# Side-chain replacements in a minibinder against a DinB-like protein

The starting design was a 63-residue minibinder with two helices, modelled against a DinB-like domain-containing protein from Planctomycetia. All structures and binding effects described here were predicted by computation, and none was measured.

Target sequence: MNARDAIKISIDCGALVALSYLEDLTDAEMLHRPAPGANHINWQVGHLIWSDHHHLEMGAPKFLKPLPEGFTSIYNAETASVDDPAKLLTKAELLAAREVQQQATIEALYQQSDADLGRETGIFWAPTVAALFSMAGSHWLMHSGQWVIVRRQLGRPPLF

Starting binder: GSGFKNEEDVQQFLLEMFQRFEEQNEEYLELVENGKITPDEFDELADQAFFAFLESFRELLKA

A model of the two together, with the target as the first chain:
Amino acid sequence: MNARDAIKISIDCGALVALSYLEDLTDAEMLHRPAPGANHINWQVGHLIWSDHHHLEMGAPKFLKPLPEGFTSIYNAETASVDDPAKLLTKAELLAAREVQQQATIEALYQQSDADLGRETGIFWAPTVAALFSMAGSHWLMHSGQWVIVRRQLGRPPLF
Amino acid sequence: GSGFKNEEDVQQFLLEMFQRFEEQNEEYLELVENGKITPDEFDELADQAFFAFLESFRELLKA
């Protein structure tokens, strides 16, 4: 199996798991913190969307799609402590933005040759273009693992 | 090519890593709740586990 197809499967898997864990959560439940000072899911999803956009900008900027207006001001390191729902996007707005960035990433991925994927980025934590694309599904999947704990605290049954 | 034989190979690898990460984060969260580590230390441990997972995935993408 080629690397593009393996990365695509990881994107699909990450989306499937993440969307399954978010499906039955209300906007209020997405603001639940599993421990004092720990991130809530709303902020984590905003961080994930920003990360997808940023990694695409670094690896294949021709395919970049815009984030919602003001997104970076709403979701950054300084806003992790925000609990006021009026200062955040809703679950529906976040999921729509996620889909835009996912589709842009998939389009970009299938336009990369093997030489493009092997190109060095100069980035320590993602040394090749393939390394940037490898994060798109994996990052969502890993944060979904943290959401199992939140779901348990909210009384939700296990899904996986 | 890659070190993955087929779609099921990729899915199985990802499922195993998801389950291991879930178990590890549950342990870290108990430490936060018990005051043994801070939320910042929890984030650092979770990041380390994530990049270890990425390393394994990236090695198989190269093959």

Binder helix 1 ran from target A6 and I9, across L141 and M142, to I149 and R152. Helix 2 lay against the target stretch from A131 to M142, and the binder's N-terminal loop hydrogen-bonded to target M1. Each variant was compared with the parent sequence, meaning the best design up to that point. All replacements were made in the binder.

(1) The first variant combined F21G, F51H and R58F. F21 had touched target M142, F51 had touched M135, and R58 had hydrogen-bonded to W125, A131 and S134. The variant scored below the parent sequence. G21 made no lasting contact, H51 met target W125, and F58 rested on P127 and A131. Lost packing and lost hydrogen bonds may both have contributed.

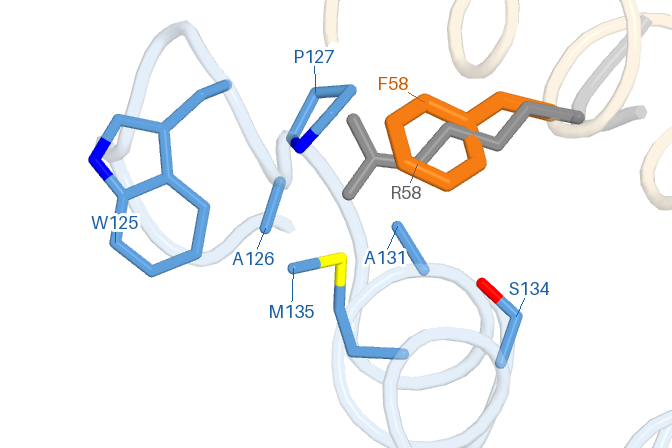
R58F near target W125, P127, A131 and S134, with the old side chain gray, the new one orange and target residues blue. Dashes in these pictures mark polar contacts in a single prediction; the description keeps to bonds found in a majority of the models.

(2) N6I replaced a loop residue that only grazed target M1. The modelled interaction became much weaker. I6 was just as peripheral, but binder S2 and F4 lost their hydrogen bonds to target M1, suggesting that asparagine had helped to shape the loop.

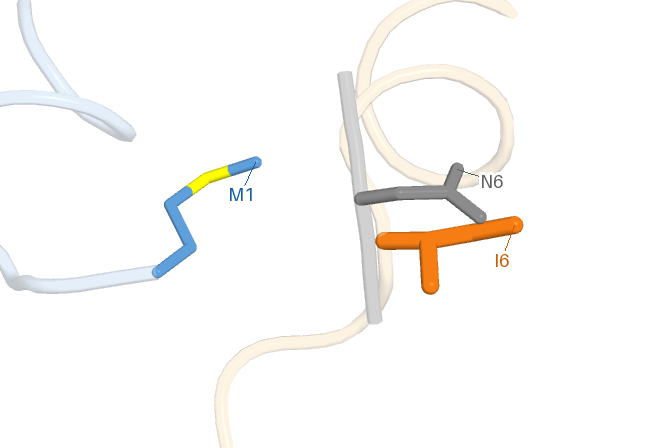
N6I beside target M1.

(3) V10T altered a contact with target A6 and I9, while R58M removed the hydrogen-bonding arginine. This variant ranked far lower. T10 kept only target I9, and M58 lay on A130 and A131 without hydrogen bonds. A hydroxyl may have suited the nonpolar site at position 10 poorly, although neither replacement was isolated.

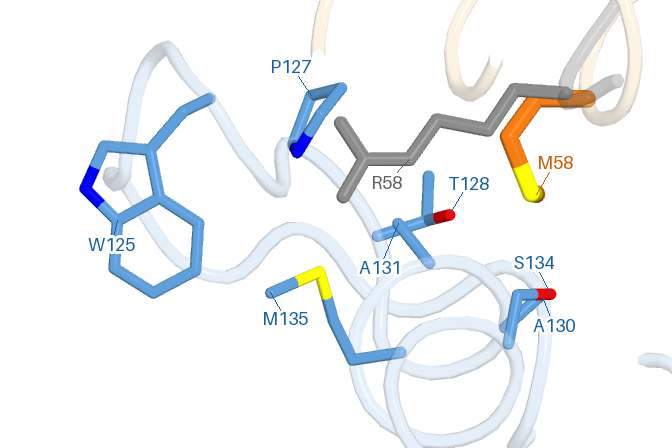
R58M near target W125, A130, A131 and S134.

(4) F50L changed the helix 2 residue seated among target M135, S138, H139 and M142. It came out ahead in the prediction and became the parent sequence. Leucine retained these partners, while binder F21 gained target L141 and binder F42 gained Q146. The smaller side chain probably let the helices settle better, even though binder R58 lost its bonds to the target backbone.

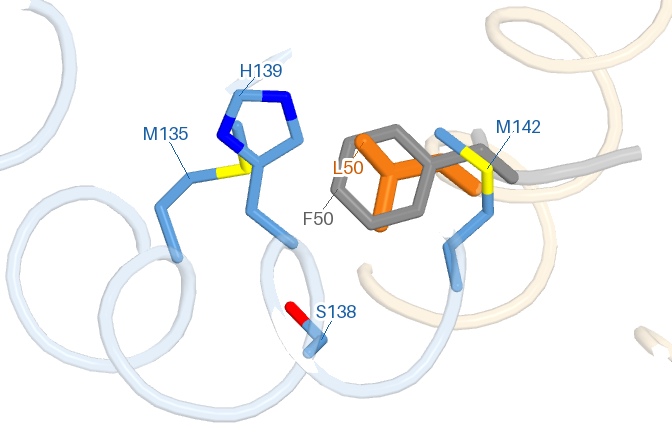
F50L among target M135, S138, H139 and M142.

(5) L29F and A46F enlarged residues that touched target P34 and I149, and target M142, respectively. The result was a much poorer predicted binder. Both rings reached target Q146, and F46 also met H143, but binder L14, F18 and F21 each lost some packing. The added bulk may have displaced helix 1.

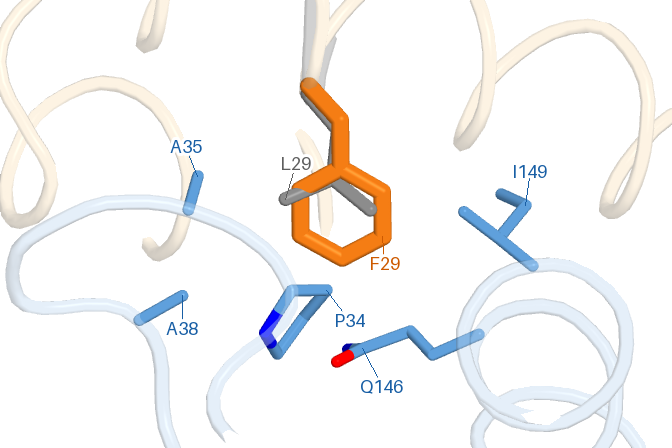
L29F near target P34, Q146 and I149.

(6) F18Y, E26K and L61I were made together. F18 had nestled among target V17, Y21, L141, S144, G145 and F160, E26 had formed a salt bridge with R152, and L61 had touched A3 and I7. The variant scored far below the parent sequence. Y18 hydrogen-bonded to target Y21 but lost F160, and I61 kept the old contacts. K26 put a positive charge beside target R152, making repulsion a plausible cause.

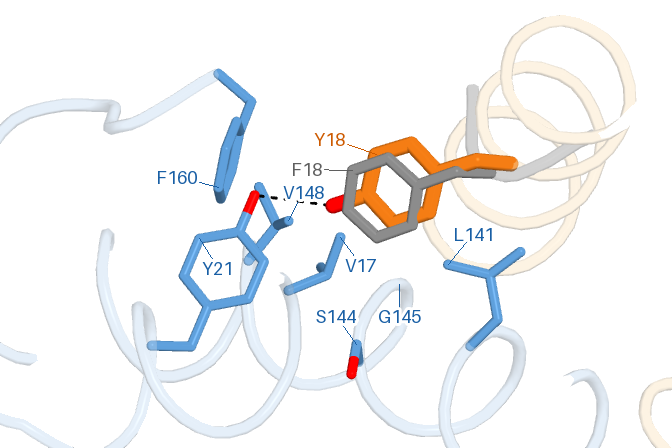
F18Y among target V17, Y21, L141 and F160.

(7) The next variant carried F18L, F51L and F57Y. Besides the F18 pocket, these affected F51's packing on target F124 and W125 and F57's on I7, S10 and S134. It fell far behind in the prediction. L18 lost target Y21, S144 and G145, L51 lost F124, and Y57 exchanged I7 for a hydrogen bond to the A6 backbone. That bond apparently could not offset the reduced packing.

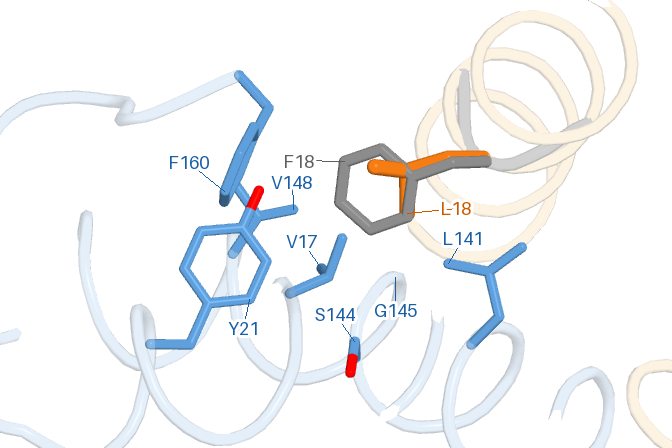
F18L near target V17, Y21, L141, G145 and F160.

(8) L29F returned, this time with R58V. L29 had lain on target P34 and I149, and R58 now rested only on P127. The variant ranked higher and was carried forward. F29 added target A35, and V58 packed on A131, a nonpolar pairing that may have suited this surface. The result also pointed to A46F, alone or in combination, as the problem in variant 5.

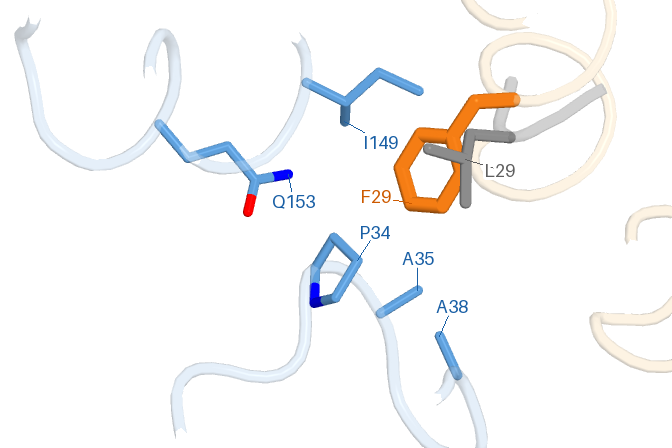
L29F near target P34, A35 and I149.

(9) L54V shortened a side chain touching target W125, A131, S134 and M135. The prediction was essentially unchanged, and the parent sequence stayed. V54 retained target A131 and M135, which seemed sufficient.

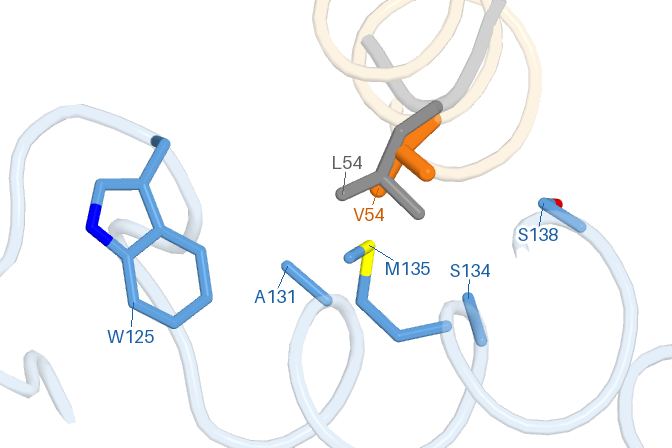
L54V near target W125, A131, S134 and M135.

(10) F18L, E22A and L61A trimmed the pocket phenylalanine, a glutamate contacting target Y21, G145 and V148, and the leucine on target A3 and I7. The variant scored about level and was not kept. L18 held target V17, L141 and F160, while both alanines made only marginal contact. Leucine was thus tolerable at position 18 here, so it was unlikely to explain variant 7 alone.

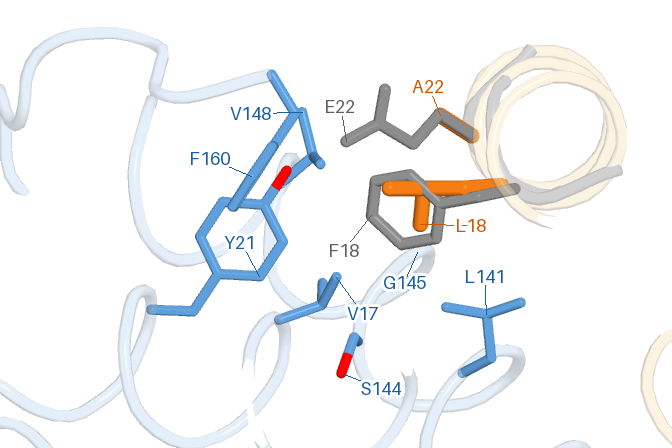
F18L and E22A near target V17, Y21, L141 and V148.

(11) F21N replaced a ring lying on target L141 and M142, and D43E lengthened a residue hydrogen-bonded to target N39. The rank hardly moved, leaving the parent sequence in place. N21 bonded to the target M142 backbone and E43 to Q146, perhaps compensating for the missing ring.

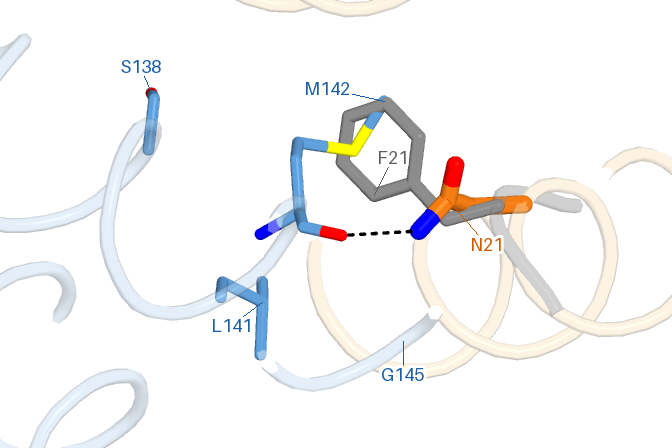
F21N near target L141 and M142.

(12) F18E, F29L and L61G changed the pocket residue, the ring on target P34, A35 and I149, and the contact with target A3 and I7. The modelled interaction weakened sharply. E18 only touched target L141 and hydrogen-bonded to S144, L29 lost A35, and G61 scarcely reached A3. A charge in the largely nonpolar pocket was probably costly, though the other replacements also removed packing.

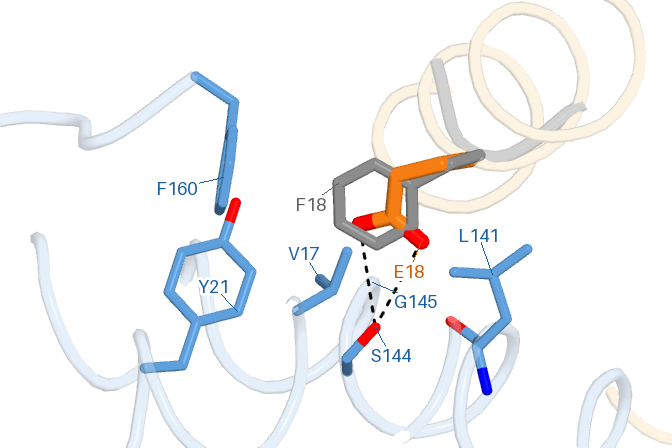
F18E near target V17, Y21, L141 and S144.

(13) A46F, V58M and L61I replaced residues touching target M142, target A131, and target A3 and I7, respectively. The variant came out behind in the prediction. M58 added target A130 and I61 lost A3. As in variant 5, F46 reached target H143 and Q146 while binder L14 and F18 lost contacts, again suggesting crowding.

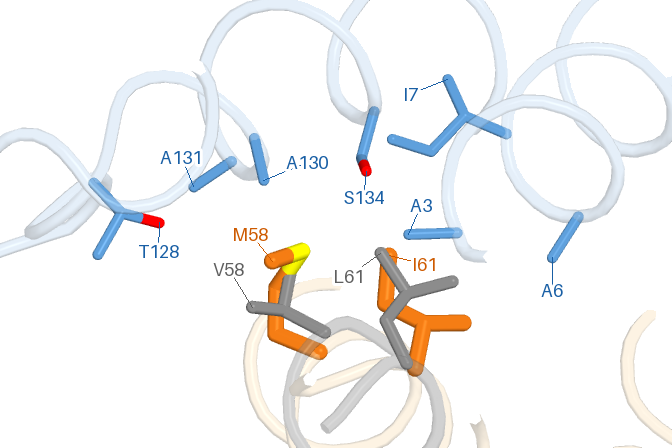
L61I and V58M near target A3, I7, A130 and A131.

(14) F42L and D43H altered neighbours that packed on target Q146 and hydrogen-bonded to target N39, respectively. Predicted binding stayed about the same, and neither was retained. H43 preserved the bond, while L42 made no persistent contact. Binder F29 picked up target Q146, possibly filling in.

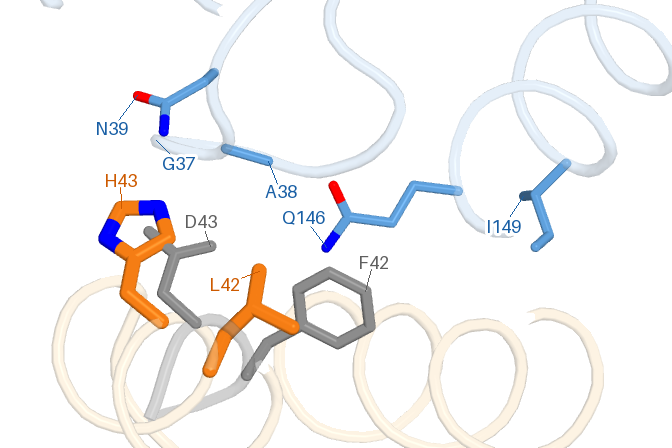
D43H and F42L near target N39 and Q146.

(15) E7R, V10F and L50R were combined. E7 had touched target I9, V10 had touched A6 and I9, and L50 had occupied the site between M135 and M142. The variant ranked far below the parent sequence. R7 kept target I9 and F10 added M1, but the binder's N-terminal loop lost hydrogen bonds to M1. R50 lost target M135 and brought charge into a methionine-lined site, a likely further penalty.

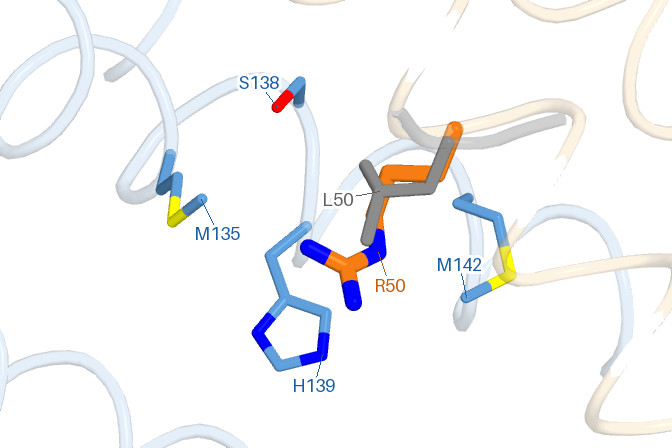
L50R among target M135, S138, H139 and M142.

(16) N25T changed a contact with target Q146, and L50S shrank the residue touching target M135, S138, H139 and M142. This was a poorer predicted binder. T25 still met target Q146, whereas S50 kept only M142, so serine probably left the site underfilled.

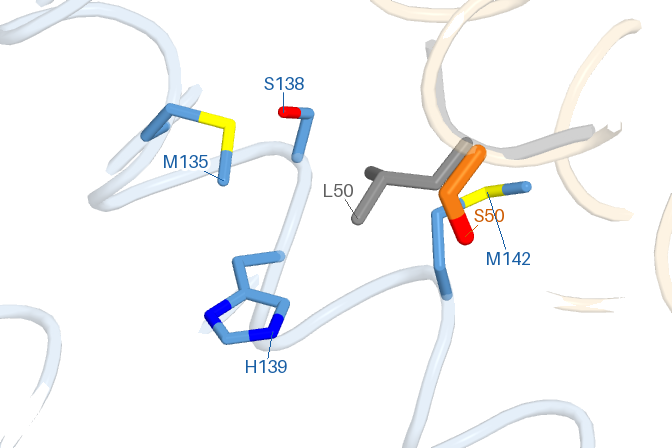
L50S near target M135, S138, H139 and M142.

(17) L14M, F29Y and L61A came next. L14 had touched target I9, S10, C13 and L141, F29 had touched P34, A35 and I149, and L61 had touched A3 and I7. The variant scored above the parent sequence and replaced it. M14 lost target I9, Y29 traded A35 for Q146, and A61 barely reached the target. Binder V10, Q11 and F18 gained packing, hinting at a better seating of helix 1, but no single replacement could be credited.

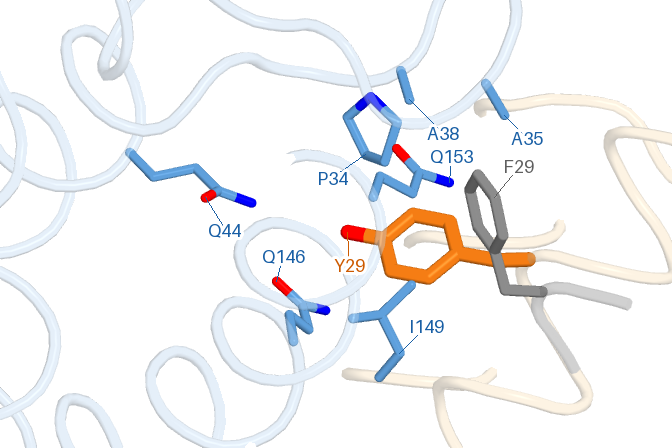
F29Y near target P34, A35, Q146 and I149.

(18) E7Y, L15F and V58T replaced residues that touched target I9, grazed target F160, and rested on target A130 and A131, respectively. The prediction showed no clear change, so the parent sequence stood. Y7 kept target I9, F15 reached V17, and T58 added a hydrogen bond to S134. The contacts did not explain why these additions brought no gain.

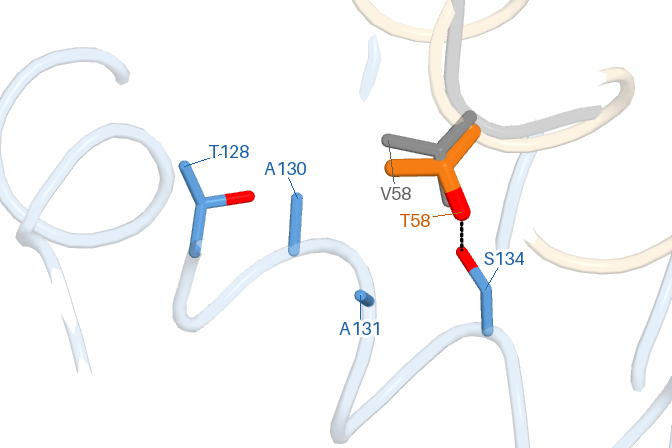
V58T near target A130, A131 and S134.

The best design overall was variant 17, carrying L14M, L29Y, F50L, R58V and L61A relative to the start. It ranked far above the starting design, and its interface was predicted with confidence.

Final binder: GSGFKNEEDVQQFMLEMFQRFEEQNEEYYELVENGKITPDEFDELADQALFAFLESFVELAKA

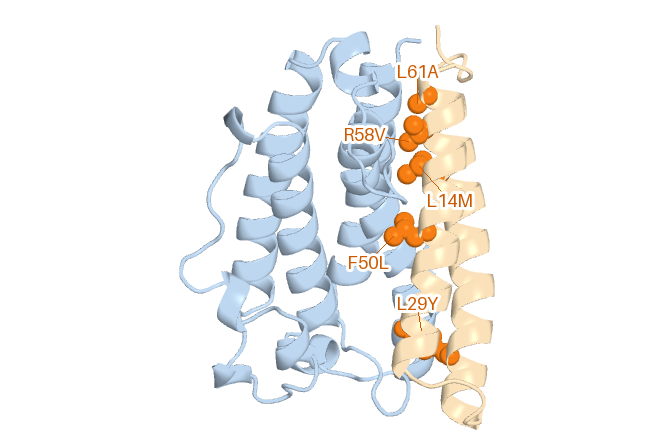
The final complex, with the target pale blue, the binder pale orange and side chains that differ from the start shown as orange spheres.

The predictions favored a mostly nonpolar interface with well-fitted side chains. The clearest preference was at binder position 50, where leucine outranked phenylalanine against target M135, S138, H139 and M142. Position 18 suited phenylalanine, or in one context leucine, against target V17 and L141. The higher-ranking combinations had methionine at 14, an aromatic ring at 29 over target P34 and I149, and valine at 58 beside target A131, where threonine was also tolerated. They retained binder F51 and F57, the E26 charge near target R152, and N6 in the loop. Binder positions 21, 22, 42, 43 and 54 accepted changes, and alanine sufficed at 61.

The predictions disfavored isoleucine at binder position 6. On the weaker evidence of combined replacements, they also argued against charge at 18 or 50, serine at 50, lysine at 26, a bulky ring at 46, and methionine or phenylalanine at 58.